The binder covers a largely helical surface of a bacterial glyoxalase-like domain-containing protein. Two helices present leucine, alanine and isoleucine side chains among several glutamates, and adjoining loops and a short stretch of strand complete the site. The binder is a nanobody of 119 residues, which meets this surface with its three complementarity-determining regions (CDRs) and part of its framework. All structures and binding outcomes here are computed predictions, with no affinity measurements behind them.

Target sequence: MKLNLLVIRTQEPELLKAQHELLGMNFEYHKHEKGPYHYACETNGFVFEIYPLTKSMTVADASLRLGFDVRNLPQTIEILKETNWKILSDIQKTPWGQTAVIQDLDGRKVELKDKIL

Starting binder sequence: EVQLVESGGGVVQPGGSLRLSCAASGSILPLNIMAWYRQAPGKQRELVALITRRKVTFSADSVKGRFTISRVNAKDTVYLQMNSLRPEDTALYYCYMILFYTRSNALYWGQGTLVTVSS

Predicted starting complex, target first:
């Protein structure tokens, strides 16, 4: 079993998409049949999607914690310091790699891991 | 409001060079990123490169080593130096600025400048 889809919802899909583009994601804007327009990013068989809130939602769900590998964590963090991403934990060195924790416009925590290779 | 005016597009042979410029005017916040996007016929708009006010940059893999983004903060002007141009670089190039507020963004686009790379 392999996780292949994640959908998050926000009041501001274009703004959250712009935040994720700063992490190196590329999005397509589309819809499926009668569903709402949304942004989709597909990488290595995993699909990440940003949807608008449903009619019943008044606020985005900020309890979700995300994790992404990025190619150049130091460069990414320096860019994000000049944006409205919050840096909750700057780069931490571990024996298995470097990580940082950031927070999006909706308050979701995102862990970034350096994938230098 | 912010207005973005691009210039520098044109027709060039493969292997040639062009320099795009974009001047921003209006109510520009200190916390901003300027960028270049492009849209080839039949494709969706894609990020080419971005630059922060402290001149930290990112470039798409497809243009790394060939395109260089720079800016002059005193003029709120961003440039894209495009070298070793290829036919696949043919696109409408858009200047982009994002202003960051605490809980929101303001997103601005230029009208685009056409770059055609053909023999």
């Amino acid at each position: 079993m392999k996780l292949n889809l994640l959908v998050i919802r926000t009041q501001e899909p274009e703004l959250l998409k712009a935040q994720h583009e700063l992490l190196g994601m590329n999005f397509e804007y589309h819809k499926h049949e009668k569903g709402p327009y949304h942004y989709a990013c597909e990488t290595n068989g995993f699909v990440f999607e940003i949807y608008p809130l449903t009619k019943s939602m008044t606020v985005a769900d900020a309890s979700l914690r995300l994790g992404f590998d990025v190619r150049n964590l130091p460069q990414t963090i320096e860019i994000l310091k000049e944006t409205n991403w919050k840096i909750l934990s700057d780069i931490q060195k571990t024996p298995w790699g470097q990580t940082a924790v950031i927070q999006d416009l909706d308050g979701r925590k995102v862990e970034l891991k350096d994938k230098i290779l | 409001e912010v207005q973005l005016v691009e210039s520098g597009g044109g027709v060039v042979q493969p292997g040639g060079s062009l320099r795009l410029s974009c001047a921003a005017s209006g109510s520009i916040l200190p916390l901003n990123i300027m960028a270049w996007y492009r849209q080839a016929p039949g494709k969706q708009r894609e990020l080419v490169a971005l630059i922060t006010r402290r001149k930290v940059t990112f470039s798409a893999d497809s243009v790394k080593g060939r395109f260089t983004i720079s800016r002059v903060n005193a003029k709120d002007t961003v440039y894209l130096q495009m070298n070793s141009l290829r036919p696949e670089d043919t696109a409408l190039y858009y200047c982009y600025m994002i202003l960051f507020y605490t809980r929101s963004n303001a997103l601005y686009w230029g009208q685009g400048t056409l770059v055609t790379v053909s023999s």

Residues are numbered sequentially along each chain, not by an antibody scheme. Each design is made from the running best, initially the starting binder, and compared with it.

## Design 1: R54H

Binding to the target after R54H is predicted to be reduced. In CDR2, Arg54 forms salt bridges with the target's Glu78 and Glu82 and a hydrogen bond to the Glu78 backbone. Histidine still packs against Glu82 and hydrogen-bonds to it, but makes neither salt bridge, and the binder's Phe100 also loses contact with target Leu22. A shorter, mostly neutral side chain probably complements this acidic patch less well. The starting binder remains the running best.

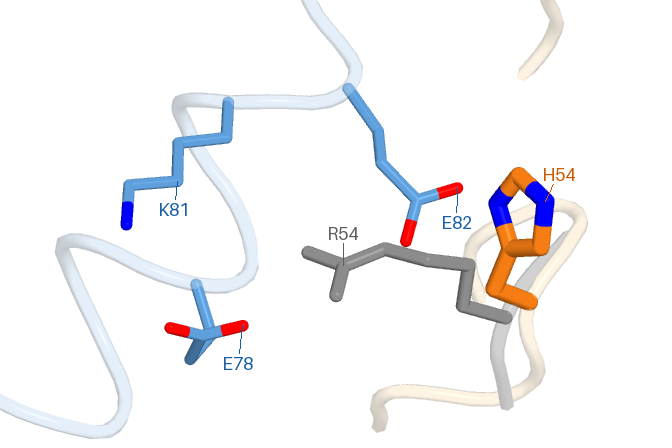
R54H beside target Glu78, Lys81 and Glu82, with the old side chain in gray, the new one in orange and target residues in blue. These views use one predicted model apiece and draw its polar contacts as dashes; the discussion ignores those that don't recur across predictions.

## Design 2: F58R

Carrying F58R, the binder is expected to attach much more firmly. Phe58, in CDR2, only grazes the target's Gln75 and Ile79, whereas arginine packs against Ile79 and hydrogen-bonds to the backbone of target Leu22. The gain plausibly comes from engaging both helices with one side chain, whose aliphatic stem suits a nonpolar neighbor and whose tip can donate to a carbonyl. F58R is carried forward.

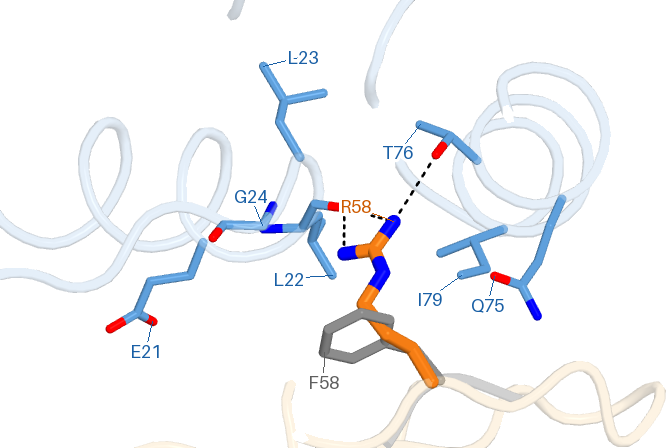
F58R among target residues including Leu22, Gln75, Thr76 and Ile79.

## Design 3: L31S and L107H

If L31S and L107H are introduced, modelled binding weakens sharply. In CDR1, Leu31 lies against the target's Glu82 and Thr83, and serine trades that packing for a hydrogen bond to the Glu82 backbone. In CDR3, Leu107 covers target Glu14, Leu15 and Ala18, while histidine merely brushes Glu14. The hydrogen bond from framework Tyr37 to target Glu21 also disappears. Lost nonpolar contact is a likely cause, though the cost cannot be divided between the substitutions. Neither is kept.

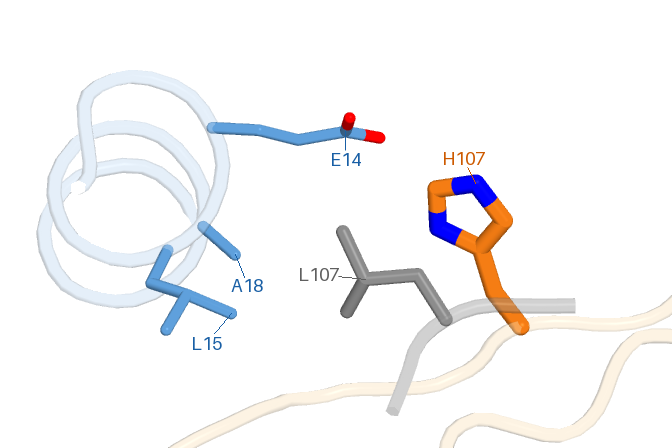
L107H with target Glu14, Leu15 and Ala18.

## Design 4: R53Q

The binder with R53Q is a weaker predicted hit than the running best. Both residues at this CDR2 position hydrogen-bond to target Glu82 through their own backbone. Elsewhere, binder Tyr37 gains packing against target Glu21, while binder Phe100 leaves target Leu22 and binder Ser104 loses its backbone bond to target Asn84. Removing a positive charge near an acidic helix may matter, but the local contacts do not explain the result. Arg53 stays.

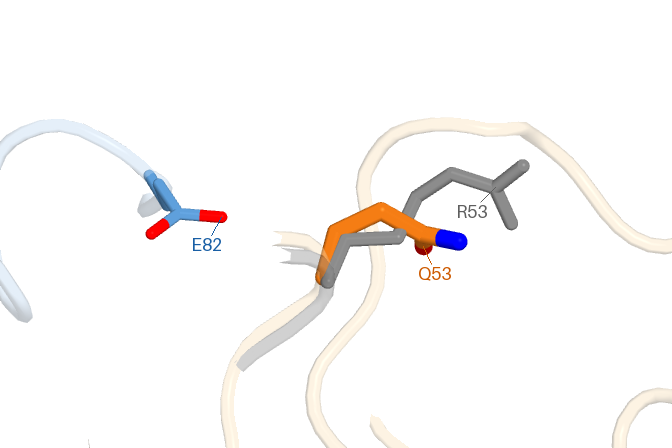
R53Q next to target Glu82.

## Design 5: R53K and N105Y

After R53K and N105Y, computed binding is reduced. Lysine preserves the charge at position 53 and the backbone bond to target Glu82. In CDR3, Asn105 packs against target Leu15 and hydrogen-bonds to its backbone and to target Asn84. Tyrosine gives up both bonds and rests against target Leu15 and Ala18. The rigid ring may repay that loss poorly, although the lysine could also contribute. The pair is set aside.

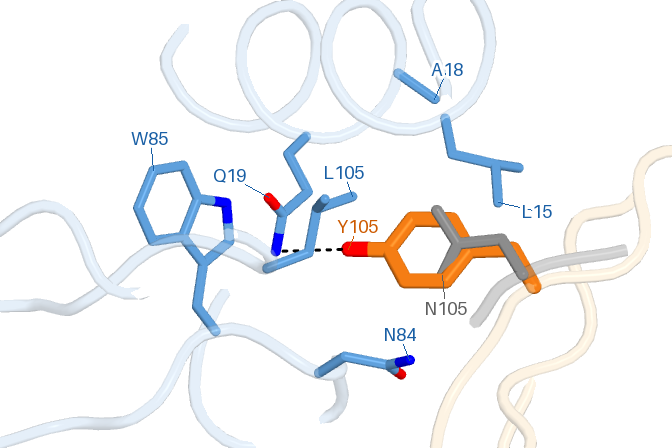
N105Y among target residues including Leu15, Ala18 and Asn84.

## Design 6: Y101V and S104F

With Y101V and S104F, the binder is predicted to attach less firmly. Both positions lie in CDR3 near the target's Asn84, which Tyr101 touches lightly and Ser104 engages through a backbone hydrogen bond. Neither replacement makes a lasting contact with the target. Because the lost bond belongs to the main chain, one or both substitutions may act by altering the shape of the loop. The running best is unchanged.

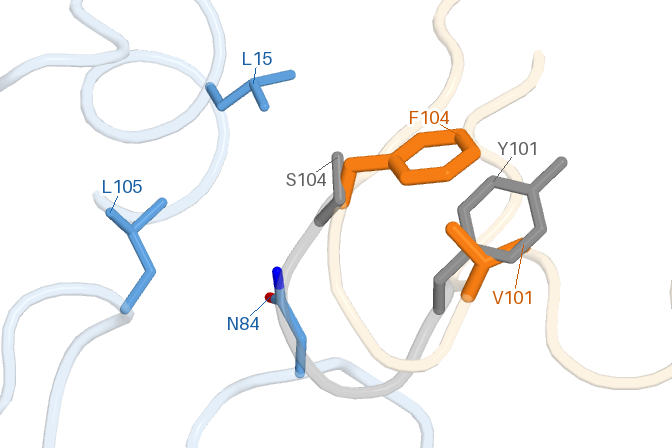
Y101V and S104F with target Leu15, Asn84 and Leu105.

## Design 7: T52D

If T52D is introduced, binding is expected to weaken greatly. Thr52 of CDR2 sits against the target's Ile79 and Glu82 and hydrogen-bonds to the latter. The aspartate variant cannot be placed reliably on the target, so its contacts are unknown. A reasonable inference is that a carboxylate here repels Glu82 while lacking both the hydroxyl donor and the methyl group of threonine. Thr52 is retained.

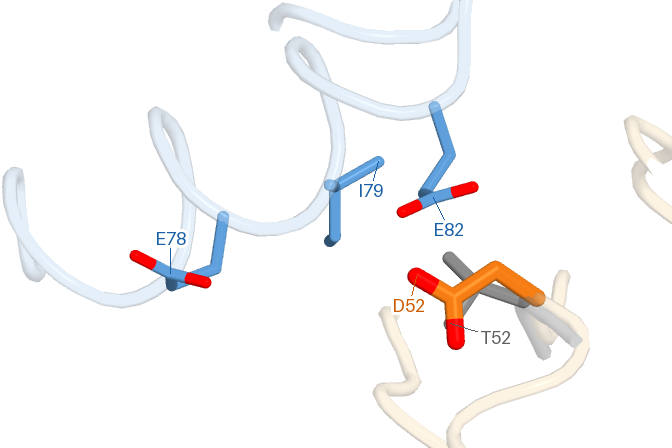
T52D with target Glu78, Ile79 and Glu82.

## Design 8: L31K and I33V

The binder with L31K and I33V, both in CDR1, is a stronger predicted hit than the running best. Lys31 keeps leucine's packing against target Glu82 and exchanges packing against target Thr83 for a hydrogen bond to its backbone. Ile33 skims target Leu22, Ile79 and Thr83, and Val33 skims only Leu22 and Thr83. Lysine's long stem and positive tip plausibly suit the acidic end of this helix, but its effect is not separated from that of the valine. Both substitutions join F58R in the running best.

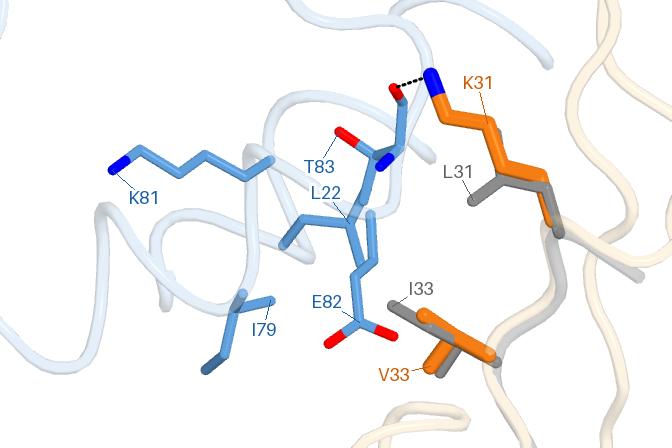
L31K and I33V with target Leu22, Ile79, Lys81, Glu82 and Thr83.

## Design 9: A106S

Predicted binding after A106S is essentially unchanged. Neither alanine nor serine at this CDR3 position stays in contact with the target, so the added hydroxyl apparently has little to act on. The binder's Arg58 gains a hydrogen bond to target Thr76 without a clear overall benefit. A106S is not carried forward.

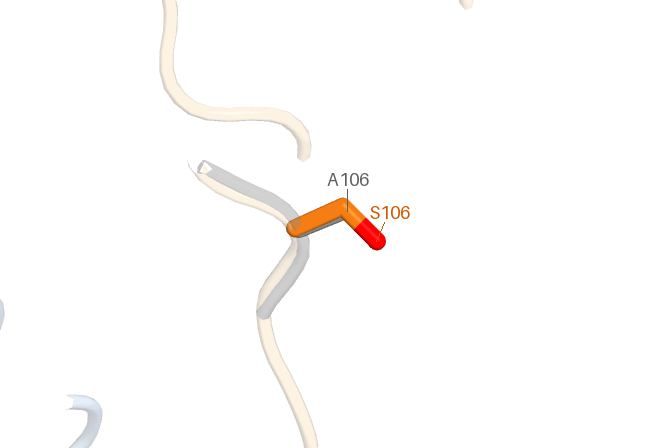
A106S, with no target residue near enough to be drawn.

## Design 10: R103F

Carrying R103F, the binder is expected to attach about as firmly as before. Arginine and phenylalanine alike make only glancing contact with the target's Leu105. Tolerance of so large a chemical change suggests that this CDR3 side chain contributes little to recognition. The running best keeps Arg103.

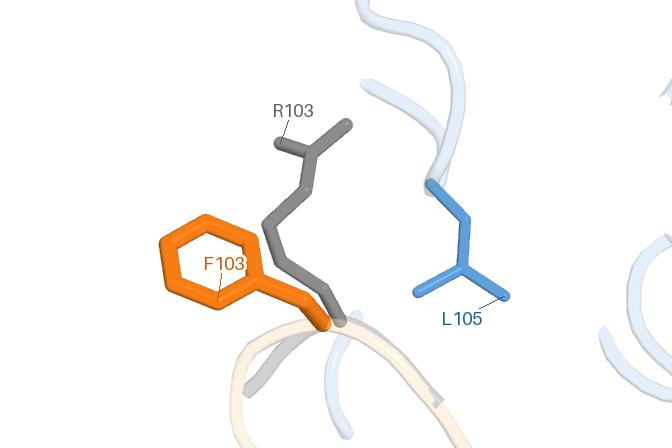
R103F near target Leu105.

## Design 11: Y96W and F100N

If Y96W and F100N are introduced into CDR3, modelled binding stays about the same. Tyr96 grazes target Ala18, and tryptophan adds a light touch on target Leu22. Phe100 packs against target Leu22, Thr83 and Asn84, whereas asparagine keeps only Thr83 and hydrogen-bonds to its backbone.

Nearby contacts rearrange around the target's Glu82 and Thr83. The binder's Asn32 gains a main-chain bond to Glu82 and its Val33 packs against both residues, while its Lys31, Thr52 and Arg53 each lose a hydrogen bond there. Gains and losses appear to cancel, and the pair is not adopted.

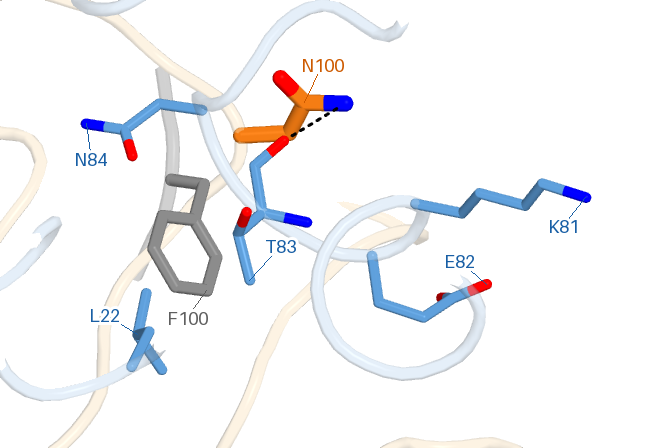
F100N among target residues including Leu22, Thr83 and Asn84.

## Design 12: N105M

The binder with N105M is computed to be a stronger hit than the running best. Asparagine's hydrogen bonds to the target's Leu15 backbone and Asn84 give way to methionine packing against Leu15. Binder Arg58 gains a bond to target Thr76 and binder Ile98 settles against target Leu22, although binder Tyr101 and Ser104 lose their backbone bonds to Asn84.

Interfacial hydrogen bonds must repay the cost of shedding water, so nonpolar contact can be worth more. Flexible methionine may also fit more easily than the tyrosine tried earlier alongside R53K. N105M is carried forward.

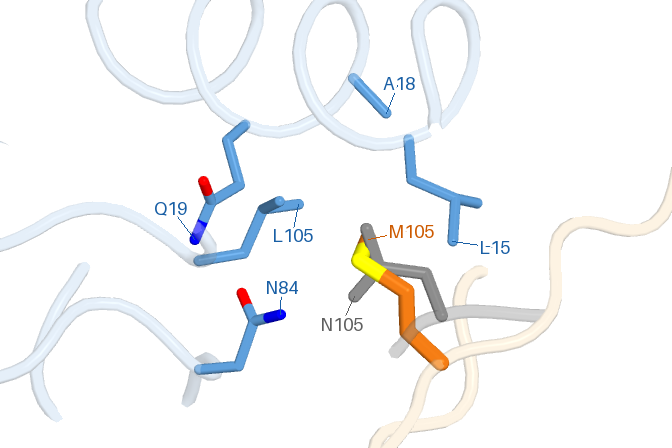
N105M with target Leu15, Ala18, Gln19, Asn84 and Leu105.

## Design 13: R58W and I98V

Binding after R58W and I98V is predicted to be little changed. Tryptophan gives up arginine's hydrogen bonds to target Leu22 and Thr76 and its packing against target Ile79, lying instead against target Gly24. In CDR3, the shorter Val98 scarcely reaches Leu22. However, the binder's Val33 and Leu50 now pack against Leu22, and the backbone of its Leu47 bonds to target Asn26. These contacts may offset the losses. The running best keeps Arg58 and Ile98.

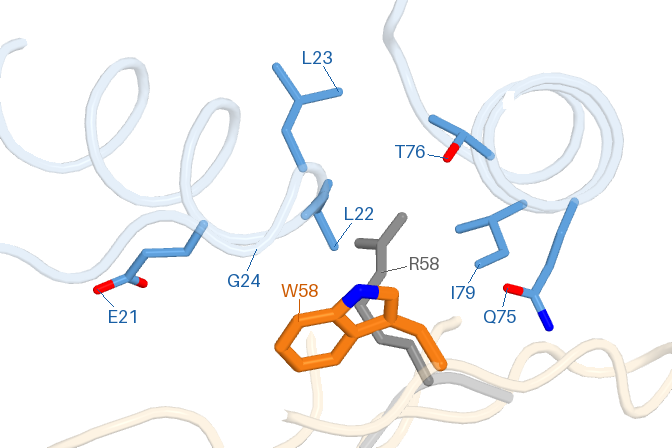
R58W among target residues including Leu22, Gly24, Thr76 and Ile79.

## Design 14: V56W

With V56W, the binder is modelled to attach with roughly equal firmness. Val56 of CDR2 rests against the target's Glu78 and Ile79, and tryptophan shifts this contact to Gln75 and Glu78. Elsewhere, binder Gln44 bonds to the backbone of target Tyr29, and binder Leu50 and Arg58 pack against target Leu22 and Leu23, respectively. The site seems to have room for a large ring, but the added contacts bring no evident advantage. Val56 stays.

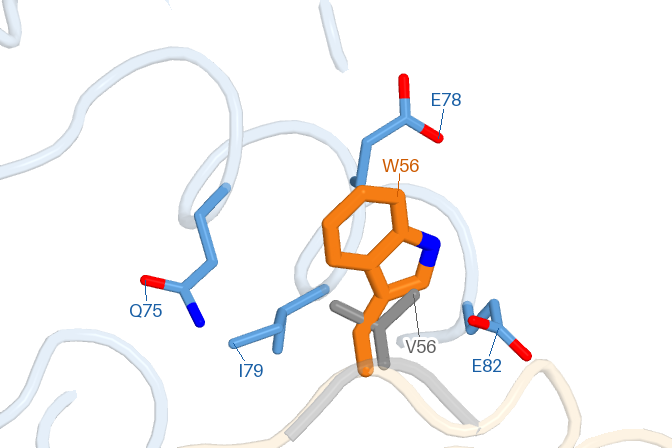
V56W with target Gln75, Glu78, Ile79 and Glu82.

## Design 15: V56H and F100L

If V56H and F100L are introduced, predicted binding weakens. His56 retains valine's contact with target Glu78 but loses Ile79. Leu100 retains phenylalanine's contacts with target Thr83 and Asn84 but loses Leu22. Designs 11 and 14 each tolerate one of these losses while gaining contacts elsewhere, so the difference may be that both now occur without compensation. Neither substitution is kept.

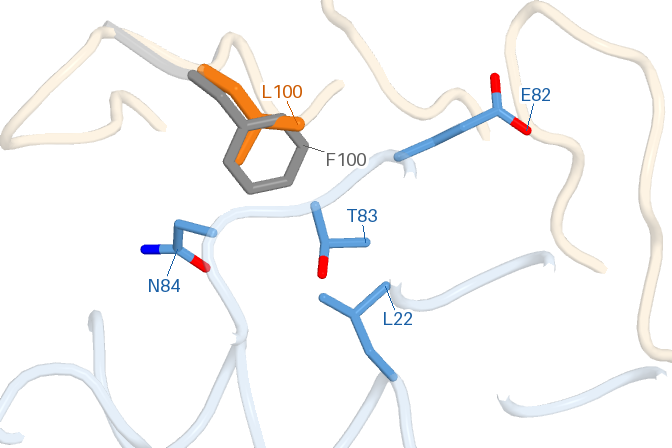
F100L with target Leu22, Glu82, Thr83 and Asn84.

## Design 16: L107G

The binder with L107G is a far weaker predicted hit than the running best. Glycine loses all of leucine's packing against the target's Glu14, Leu15 and Ala18, and binder Ile98 comes away from target Leu22. Framework Gln44 gains packing and a hydrogen bond with target Tyr29, which evidently do not compensate. The uncovered helix face probably accounts for much of the loss, perhaps together with a more flexible CDR3. Leu107 is retained.

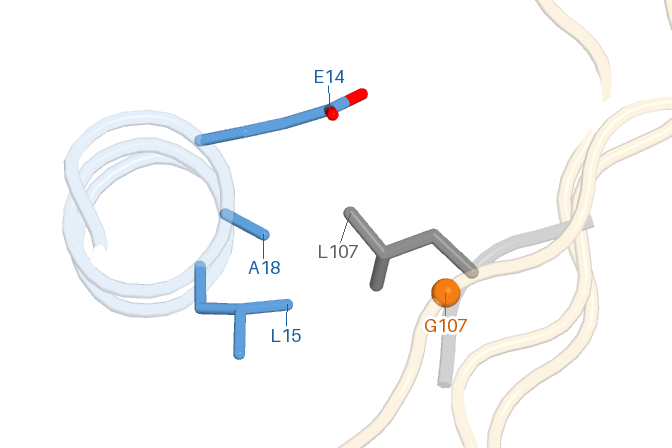
L107G with target Glu14, Leu15 and Ala18.

## The resulting binder and what the target favors

The overall best is design 12, which carries L31K, I33V, F58R and N105M. It is predicted to bind far better than the starting binder, and its interface is modelled with confidence.

Final binder sequence: EVQLVESGGGVVQPGGSLRLSCAASGSILPKNVMAWYRQAPGKQRELVALITRRKVTRSADSVKGRFTISRVNAKDTVYLQMNSLRPEDTALYYCYMILFYTRSMALYWGQGTLVTVSS

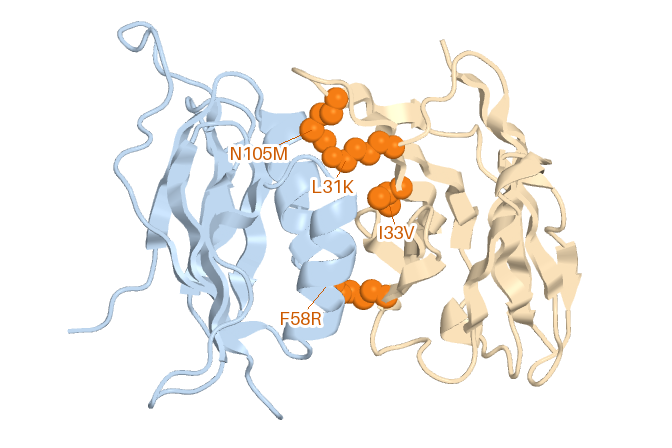
The whole final complex, with the target in pale blue, the binder in pale orange and the side chains that differ from the start as orange spheres.

Along the target helix bearing Glu78 and Glu82, the predictions favor hydrogen-bond donors and long, positive side chains on the binder: threonine at 52, arginine at 53 and 54, and lysine at 31, the last tested only with Val33. Charge may not be the whole explanation, since the initial salt bridges of Arg54 are absent from the final model. At binder position 58, arginine links the two helices and gives the largest predicted gain, although tryptophan paired with Val98 does comparably well.

Over the target's Leu15, Ala18 and Leu22, the predictions favor nonpolar cover, especially from binder Leu107 and Met105, supported by Ile98 and Phe100. Framework Tyr37 and Asp61 add polar contacts with target Glu21 and Arg71, though their worth is untested. Binder positions 103 and 106 tolerate the substitutions tried, and 56 and 100 do so when new contacts accompany the change. The changes to avoid, on these predictions, are an acidic residue at 52, neutral replacements at 53 or 54, CDR3 substitutions that shed contacts without replacing them, and loss of the hydrophobic side chain at 107.